The target is 6,7-dimethyl-8-ribityllumazine synthase from Pseudomonadota.

Target sequence: MKENERFVPWGRAPVIALGDVSVAKGEITMTPTRYAFVKANWHSEIVSRALDGFCELIPQAQVDVFNVPGAFEMPLLARDLAASGRYGAVACAALVVDGGIYRHDFVAQSVVDGLMRAGMDTGVPVLSVSLTPHHFQETEHHMAIYRDHFVTKGREAAQAALMIGKTRAALAA

Starting nanobody sequence, numbered sequentially along the chain: QLQLVESGGGLVQAGGSMRLSCAASRNISLMAVGWHRQAPGKQRELVAKILARYIDYADSVKGRFTISRDNTKNTVYLQMNSLKVEDTAVYYCAAFFAITGAEYWGQGTQVTVSS

In silico complex, binder last:
Amino acid sequence: MKENERFVPWGRAPVIALGDVSVAKGEITMTPTRYAFVKANWHSEIVSRALDGFCELIPQAQVDVFNVPGAFEMPLLARDLAASGRYGAVACAALVVDGGIYRHDFVAQSVVDGLMRAGMDTGVPVLSVSLTPHHFQETEHHMAIYRDHFVTKGREAAQAALMIGKTRAALAA
Amino acid sequence: QLQLVESGGGLVQAGGSMRLSCAASRNISLMAVGWHRQAPGKQRELVAKILARYIDYADSVKGRFTISRDNTKNTVYLQMNSLKVEDTAVYYCAAFFAITGAEYWGQGTQVTVSS
Repeated sequence: MKENERFVPWGRAPVIALGDVSVAKGEITMTPTRYAFVKANWHSEIVSRALDGFCELIPQAQVDVFNVPGAFEMPLLARDLAASGRYGAVACAALVVDGGIYRHDFVAQSVVDGLMRAGMDTGVPVLSVSLTPHHFQETEHHMAIYRDHFVTKGREAAQAALMIGKTRAALAA
Repeated sequence: QLQLVESGGGLVQAGGSMRLSCAASRNISLMAVGWHRQAPGKQRELVAKILARYIDYADSVKGRFTISRDNTKNTVYLQMNSLKVEDTAVYYCAAFFAITGAEYWGQGTQVTVSS
């Protein structure tokens, strides 16, 4: 008997199918791997292109999207999402530029360090799609370049998620 | 295949203690592992979960129950102290490997707390 959706082991996401397959000693189910995609709302017209690129390789139905105001808010959410045990990887996208209240290189380094820590502390891949352009200005030329660039980086993040997922699945075998 | 086998259940007096074990047939160190319980006439509920160093408990058991893991034995434990009659339930071990989407359940072990 297929007994998926009996209940959620982590009491989360209403779409996760749990408790399904009848086996001799217990139930086993297989659901498509889920991914979390965290994106900053600052410069969302560019940052959202990373999600487009990510979904070129990982079906959108397998992706939960989370919005945060800016890059500083990403590491804590990434840690919480990873620690939930629900996701095979967490991808985080932001554009960090000069002209804000903070120096952009300080913000970018702090965010990358926080994302790295979230991955190391949880054992769940946390992937950064964050950019610190040296020459970003809000001209149409720069906007067009970074819109295309973020698509490429999003695809590369999905490739990384798939590759590291395969390696880590092999380690659990 | 991963098999999960619960043990340690039985009858215990209120105020007593009991330790449940969940033995896995292979390495589960990369998986999220949890204990759920289902009391008569109630829905199954998460009691405790562990992933790496991160542990969560249901509010109803905080301070009384402790989940722990021994990766050298592929075993997860639930230490239950200060047991109450309302802790009476079938307790299930579950493991979830988010990377593959695989979800594994044990057969359950009965815990009965008498007044």

All structures and changes in binding were computed, and none was confirmed by measurement.

## Mutant 1

With the binder edits Arg26Gly, Leu30Ile, Lys49Pro and Tyr54Trp, the complex was predicted to form far less readily than with the starting design, which remained the current lead. In the binder's CDR2, Lys49 had rested against target Trp10, and Tyr54 against target Arg79, Ala83, Asp121 and Thr122. The mutant could not be placed reliably. Proline may have distorted the backbone, or tryptophan crowded its site, but neither edit was tested alone.

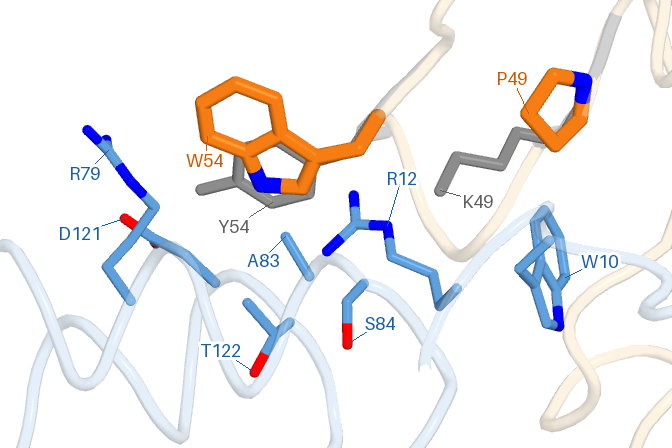
Tyr54Trp and Lys49Pro are overlaid on the earlier pose near target Trp10, Arg79 and Asp121, with old side chains gray, new ones orange and target residues blue. Only one of the repeated predictions is pictured each time, with dashes for its possible hydrogen bonds; some don't hold up in repeat predictions, and the text doesn't count them.

## Mutant 2

Carrying Ala52Ser and Thr100Val, the modelled complex appeared about as stable as that of the current lead, and the edits were not kept. Binder Ser52 still touched target Thr122 and added a hydrogen bond to the backbone of target Asp121. Binder residue 100 only grazed the target as either threonine or valine. The added bond brought no evident benefit here.

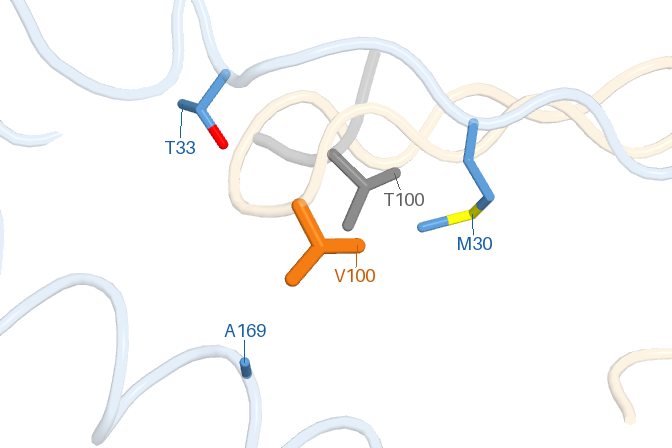
Thr100Val is shown beside target Met30, Thr33 and Ala169.

## Mutant 3

Tyr54Trp, Phe96Leu, Ile99Val and Glu103Arg gave far weaker predicted binding than the current lead. In the binder's CDR3, Phe96 had contacted target Trp10, Gly85 and Arg86, Ile99 had lain against target Gly88, Gly165 and Arg168, and Glu103 had hydrogen-bonded to target Thr29. No dependable pose emerged, so the effects of two smaller hydrophobic side chains, a reversed charge and a larger ring could not be separated.

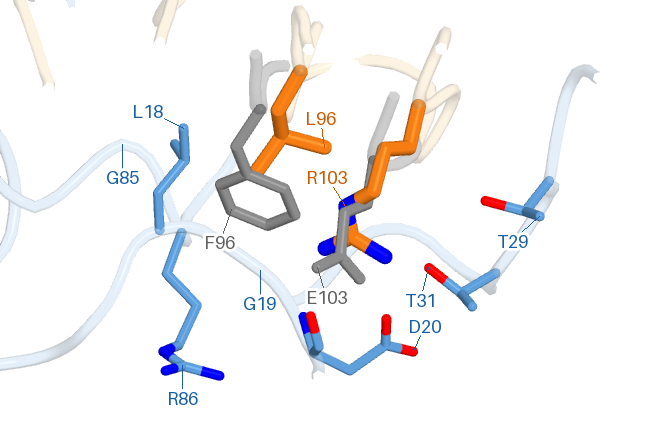
Glu103Arg and Phe96Leu are shown with target Asp20, Thr29, Gly85 and Arg86.

## Mutant 4

Within the binder, Met31Phe, Leu51Asn, Ile99Ala and Ala102Glu sharply decreased predicted affinity. Binder Met31 had made no consistent contact, whereas Leu51 had touched target Ala83 and Ala102 had touched target Met30. The mutant's placement was uncertain. Putting polar groups against those nonpolar side chains may have been costly, since burial strips away water without supplying new hydrogen bonds.

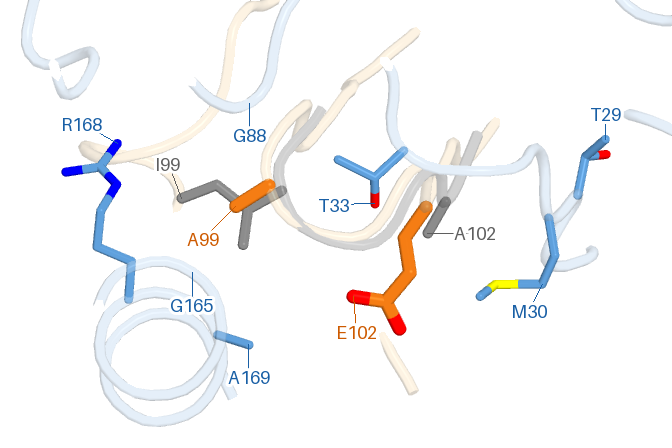
Ile99Ala and Ala102Glu are shown with target Met30, Thr33 and Arg168.

## Mutant 5

With Leu30Trp and Leu51Asp, the complex was expected to form far less readily, and no convincing arrangement was found. Binder Leu30, in CDR1, had only brushed target Arg168, Leu171 and Ala172. Tryptophan may have been too large beside that helix, or aspartate poorly suited to the nonpolar contact with target Ala83.

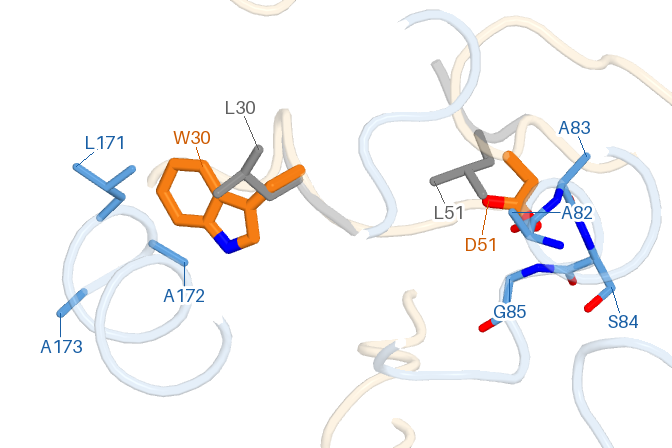
Leu51Asp and Leu30Trp are overlaid on the earlier pose near target Ala83, Leu171 and Ala172.

## Mutant 6

Carrying Asn27Met and Leu51Phe, the modelled complex appeared more stable, and this mutant became the current lead. Binder Asn27 had skimmed target Ala172, while methionine settled against target Leu171. Binder Phe51 kept the contact with target Ala83 and also reached Gly85 and Val124. In the framework, binder Trp105 gained a backbone hydrogen bond with target Gly26. Broader nonpolar contact plausibly helped, although either edit could have been responsible.

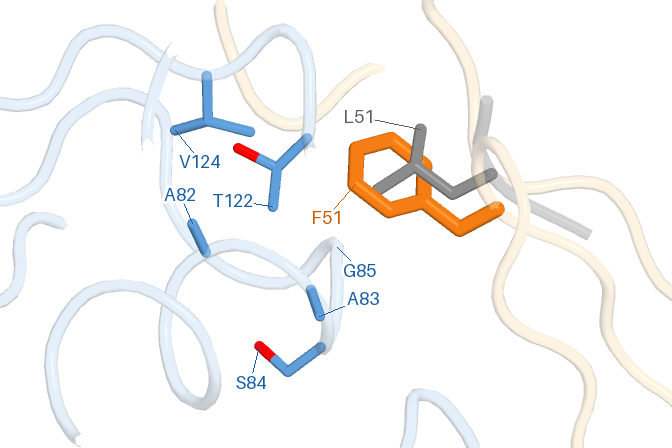
Leu51Phe is shown with target Ala83, Gly85 and Val124.

## Mutant 7

Against the current lead, predicted binding with Leu30Tyr, Arg53Asn, Phe96Met and Gly101Lys was far weaker. Binder Arg53 had formed a salt bridge with target Asp121, and binder Gly101 had paired its backbone with that of target Thr31. Asparagine cannot form a salt bridge, and lysine might have obstructed the backbone pairing. Without a reliable pose, both explanations remained tentative.

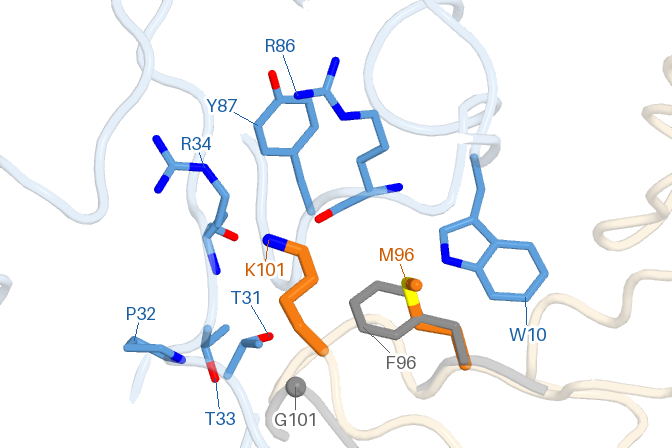
Phe96Met and Gly101Lys are overlaid on the earlier pose near target Trp10, Thr31 and Arg86.

## Mutant 8

Within the binder that now carried Met27 and Phe51, Ala52Ser and Thr100Val increased predicted affinity, and both were kept. Binder Ser52 again hydrogen-bonded to the backbone of target Asp121, where alanine had made only glancing contact. Binder Val100, like threonine, stayed at the fringe of target Met30, Thr31, Thr33 and Ala169. The same pair had been neutral in mutant 2, so its value seemed to depend on the surrounding sequence, in a way the contacts did not explain.

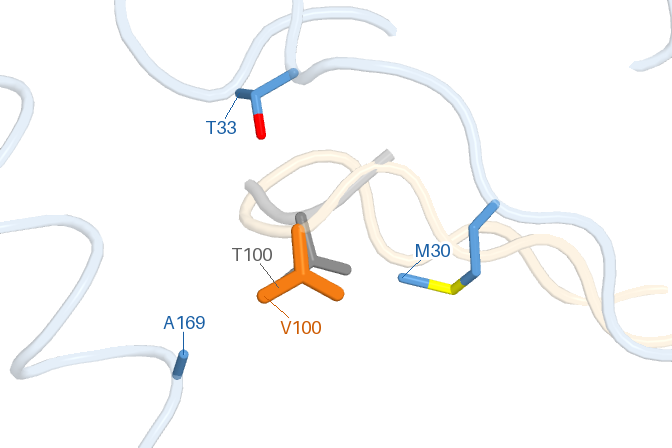
Thr100Val is shown near target Met30, Thr33 and Ala169.

## Mutant 9

With Ala32Val and Ser52Ala, the complex was predicted to form about as readily, and the current lead stood. Binder Val32 made fuller contact with target Trp10 and Gly85, while binder Ala52 gave up the hydrogen bond to target Asp121. Binder Lys49 also lost its bond to the backbone of target Ser84. Gains and losses may have cancelled, or each may have mattered little.

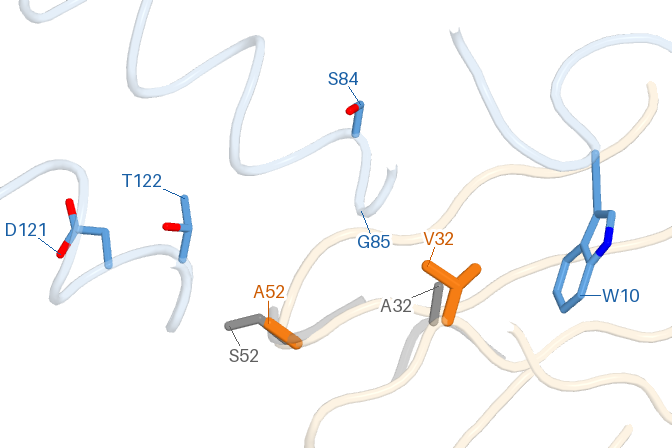
Ala32Val and Ser52Ala are shown with target Trp10, Gly85, Asp121 and Thr122.

## Mutant 10

Carrying Ala32Val and Phe51Arg, the modelled complex appeared far less stable than that of the current lead and had no well-defined pose. Valine had been tolerated in mutant 9, making arginine the likelier cause. It introduced a charge where binder Phe51 had covered the nonpolar patch of target Ala83, Gly85 and Val124.

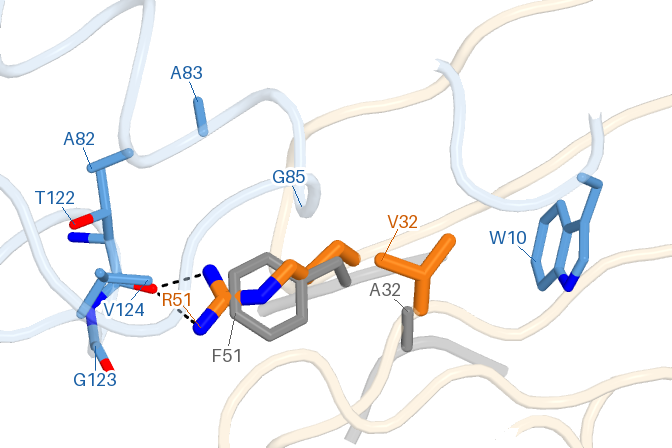
Phe51Arg and Ala32Val are shown with target Trp10, Ala83, Gly85 and Val124.

## Mutant 11

Arg53Lys and Glu103Thr gave predicted binding roughly equivalent to the current lead's and were not kept. Binder Lys53 only brushed target Asp121, losing the salt bridge, while binder Thr103 preserved the backbone hydrogen bond with target Thr29. This suggested that neither the salt bridge nor the glutamate side chain was essential.

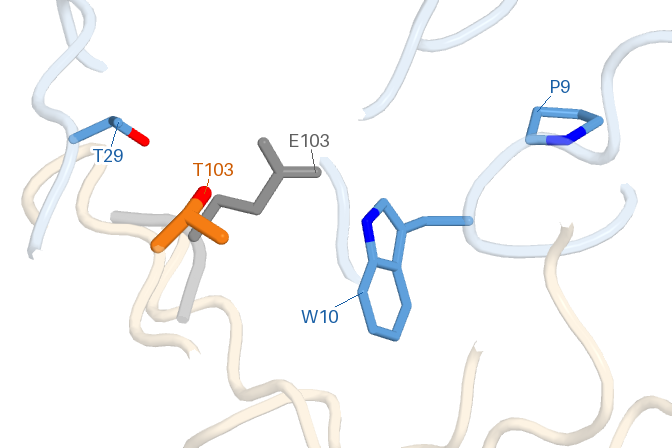
Glu103Thr is shown with target Pro9, Trp10 and Thr29.

## Mutant 12

Within the binder, the reversions Phe51Leu and Val100Thr decreased predicted affinity. Binder Leu51 still touched target Ala83 but no longer reached Gly85 or Val124, and binder residue 100 remained peripheral. Binder Trp105 also lost its backbone hydrogen bond with target Glu27. Reduced nonpolar contact or looser strand pairing may have contributed, but neither edit was isolated.

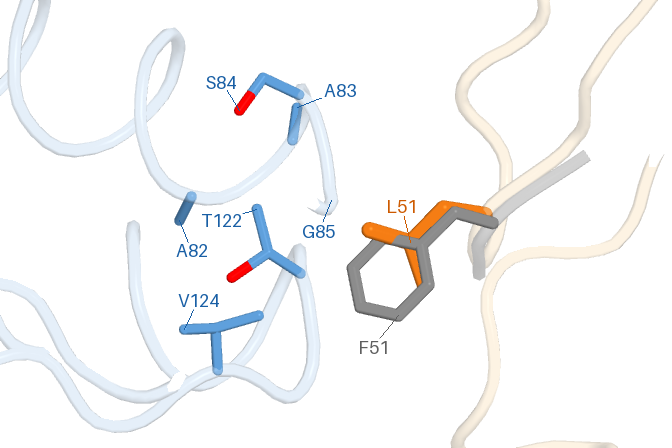
Phe51Leu is shown with target Ala83, Gly85 and Val124.

## Mutant 13

With Gly101Met and Glu103Arg, the complex was expected to form far less readily. These binder positions had made backbone hydrogen bonds with Thr31 and Thr29 along a target strand, and the mutant could not be positioned with confidence. Glycine permits close approach and unusual backbone angles, so its loss may have disrupted the pairing. Arginine, also present in mutant 3, could have contributed too.

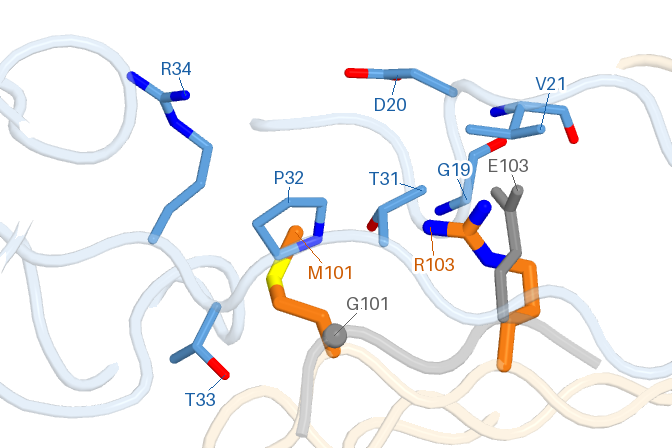
Gly101Met and Glu103Arg are shown with target Asp20, Thr31 and Thr33.

## Mutant 14

Carrying Ala32Arg, Tyr54Trp, Ala95Leu and Gly101Thr, the modelled complex appeared far less stable than that of the current lead. Binder Ala32 and Ala95 had both lain at the edge of target Trp10, and binder Gly101 had paired with target Thr31. Every edit added bulk, so crowding was plausible, although there was no trustworthy pose in which to locate it.

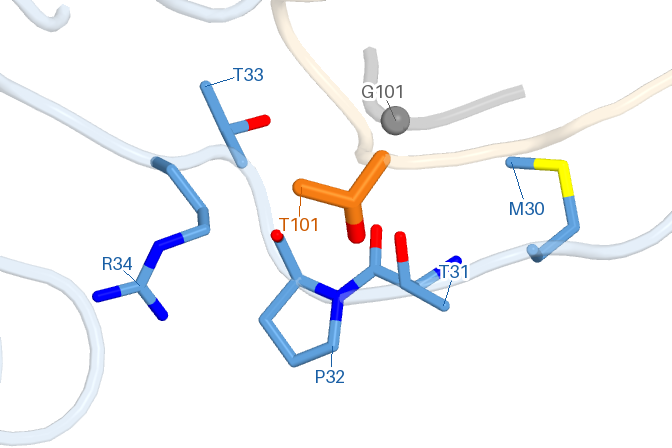
Gly101Thr is overlaid on the earlier pose near target Thr31, Pro32 and Thr33.

## Mutant 15

Ala32Ser, Phe51Leu, Arg53Lys and Ile99Ser gave stronger predicted binding than the current lead, and all were kept. Binder Ser99 retained the backbone hydrogen bond to target Thr33 and exchanged isoleucine's packing for a hydrogen bond to target Arg168. Binder Ser32 sat more fully against target Trp10. Meanwhile, binder Leu51 lost contact with target Gly85 and Val124, and binder Lys53 touched target Asp121 without a salt bridge. Those last two edits had appeared in weaker and neutral mutants respectively, so the serines seemed the likelier contributors, though neither was tested alone.

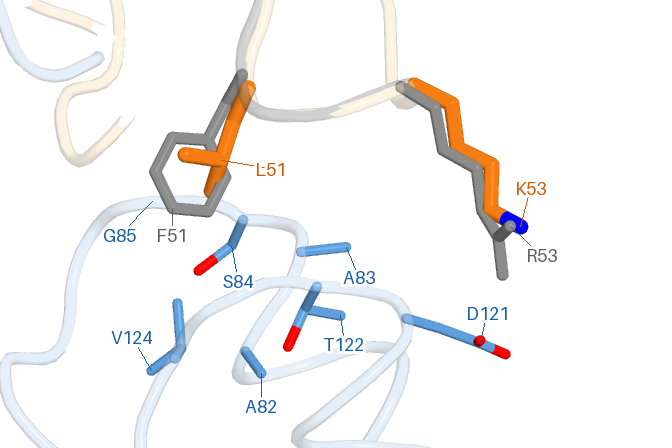
Phe51Leu and Arg53Lys are shown with target Ala83, Asp121 and Val124.

## Mutant 16

Within the binder, Ser32Phe, Gly101Tyr, Glu103Tyr and Tyr104His greatly decreased predicted affinity. The original residues had contacted target Trp10, Thr31, Thr29 and Ile28 respectively, and no credible pose remained. Large rings may have crowded target Trp10 or blocked the strand pairing. Every mutant that replaced binder Gly101 fared far worse, although each also carried other edits.

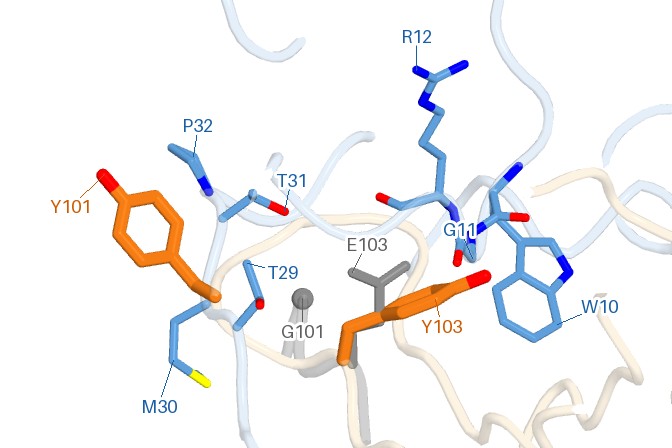
Gly101Tyr and Glu103Tyr are overlaid on the earlier pose near target Trp10, Thr29 and Thr31.

## The resulting design

Mutant 15 was the best overall, differing from the start by Asn27Met, Ala32Ser, Ala52Ser, Arg53Lys, Ile99Ser and Thr100Val. Its predicted binding was far better than the starting design's, with moderate confidence in the modelled interface.

Final sequence: QLQLVESGGGLVQAGGSMRLSCAASRMISLMSVGWHRQAPGKQRELVAKILSKYIDYADSVKGRFTISRDNTKNTVYLQMNSLKVEDTAVYYCAAFFASVGAEYWGQGTQVTVSS

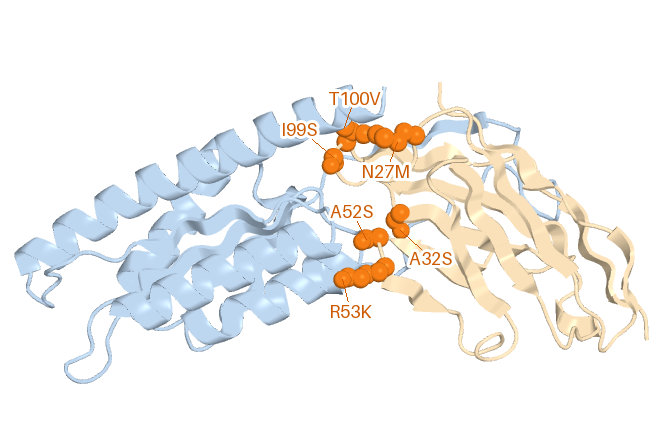
The whole final complex is shown with the target pale blue, the binder pale orange and the side chains that differ from the start as orange spheres.

## What this target wants from a binder

The predictions favored a binder that pairs its backbone with the target strand from Gly26 to Thr31, through binder Gly101, residue 103 and Trp105. Glycine was the safest choice at 101, while 103 accepted glutamate or threonine. Alongside them, binder Ala102 and Tyr104 covered target Met30 and Ile28. Binder aromatics supplied further packing, with Phe96 on target Trp10, Phe97 on the target's last helix and Tyr54 on target Arg79, Ala83 and Thr122, although their individual importance was untested.

At binder position 51, the predictions favored leucine or phenylalanine against target Ala83. Small residues suited binder position 32, beside target Trp10, and position 52, beside target Asp121, while 53 accepted arginine or lysine. Binder Met27 against target Leu171, Ser99 bonded to target Arg168 and Val100 against target Ala169 each arrived in a favorable combination.

The predictions disfavored combinations that put a polar or charged residue at binder position 51, any side chain at 101, proline at 49, glutamate at 102, tryptophan at 54, aromatics at 30, or arginine or an aromatic at 32 or 103. Each of these came with other edits, so they are risks to avoid rather than proven causes.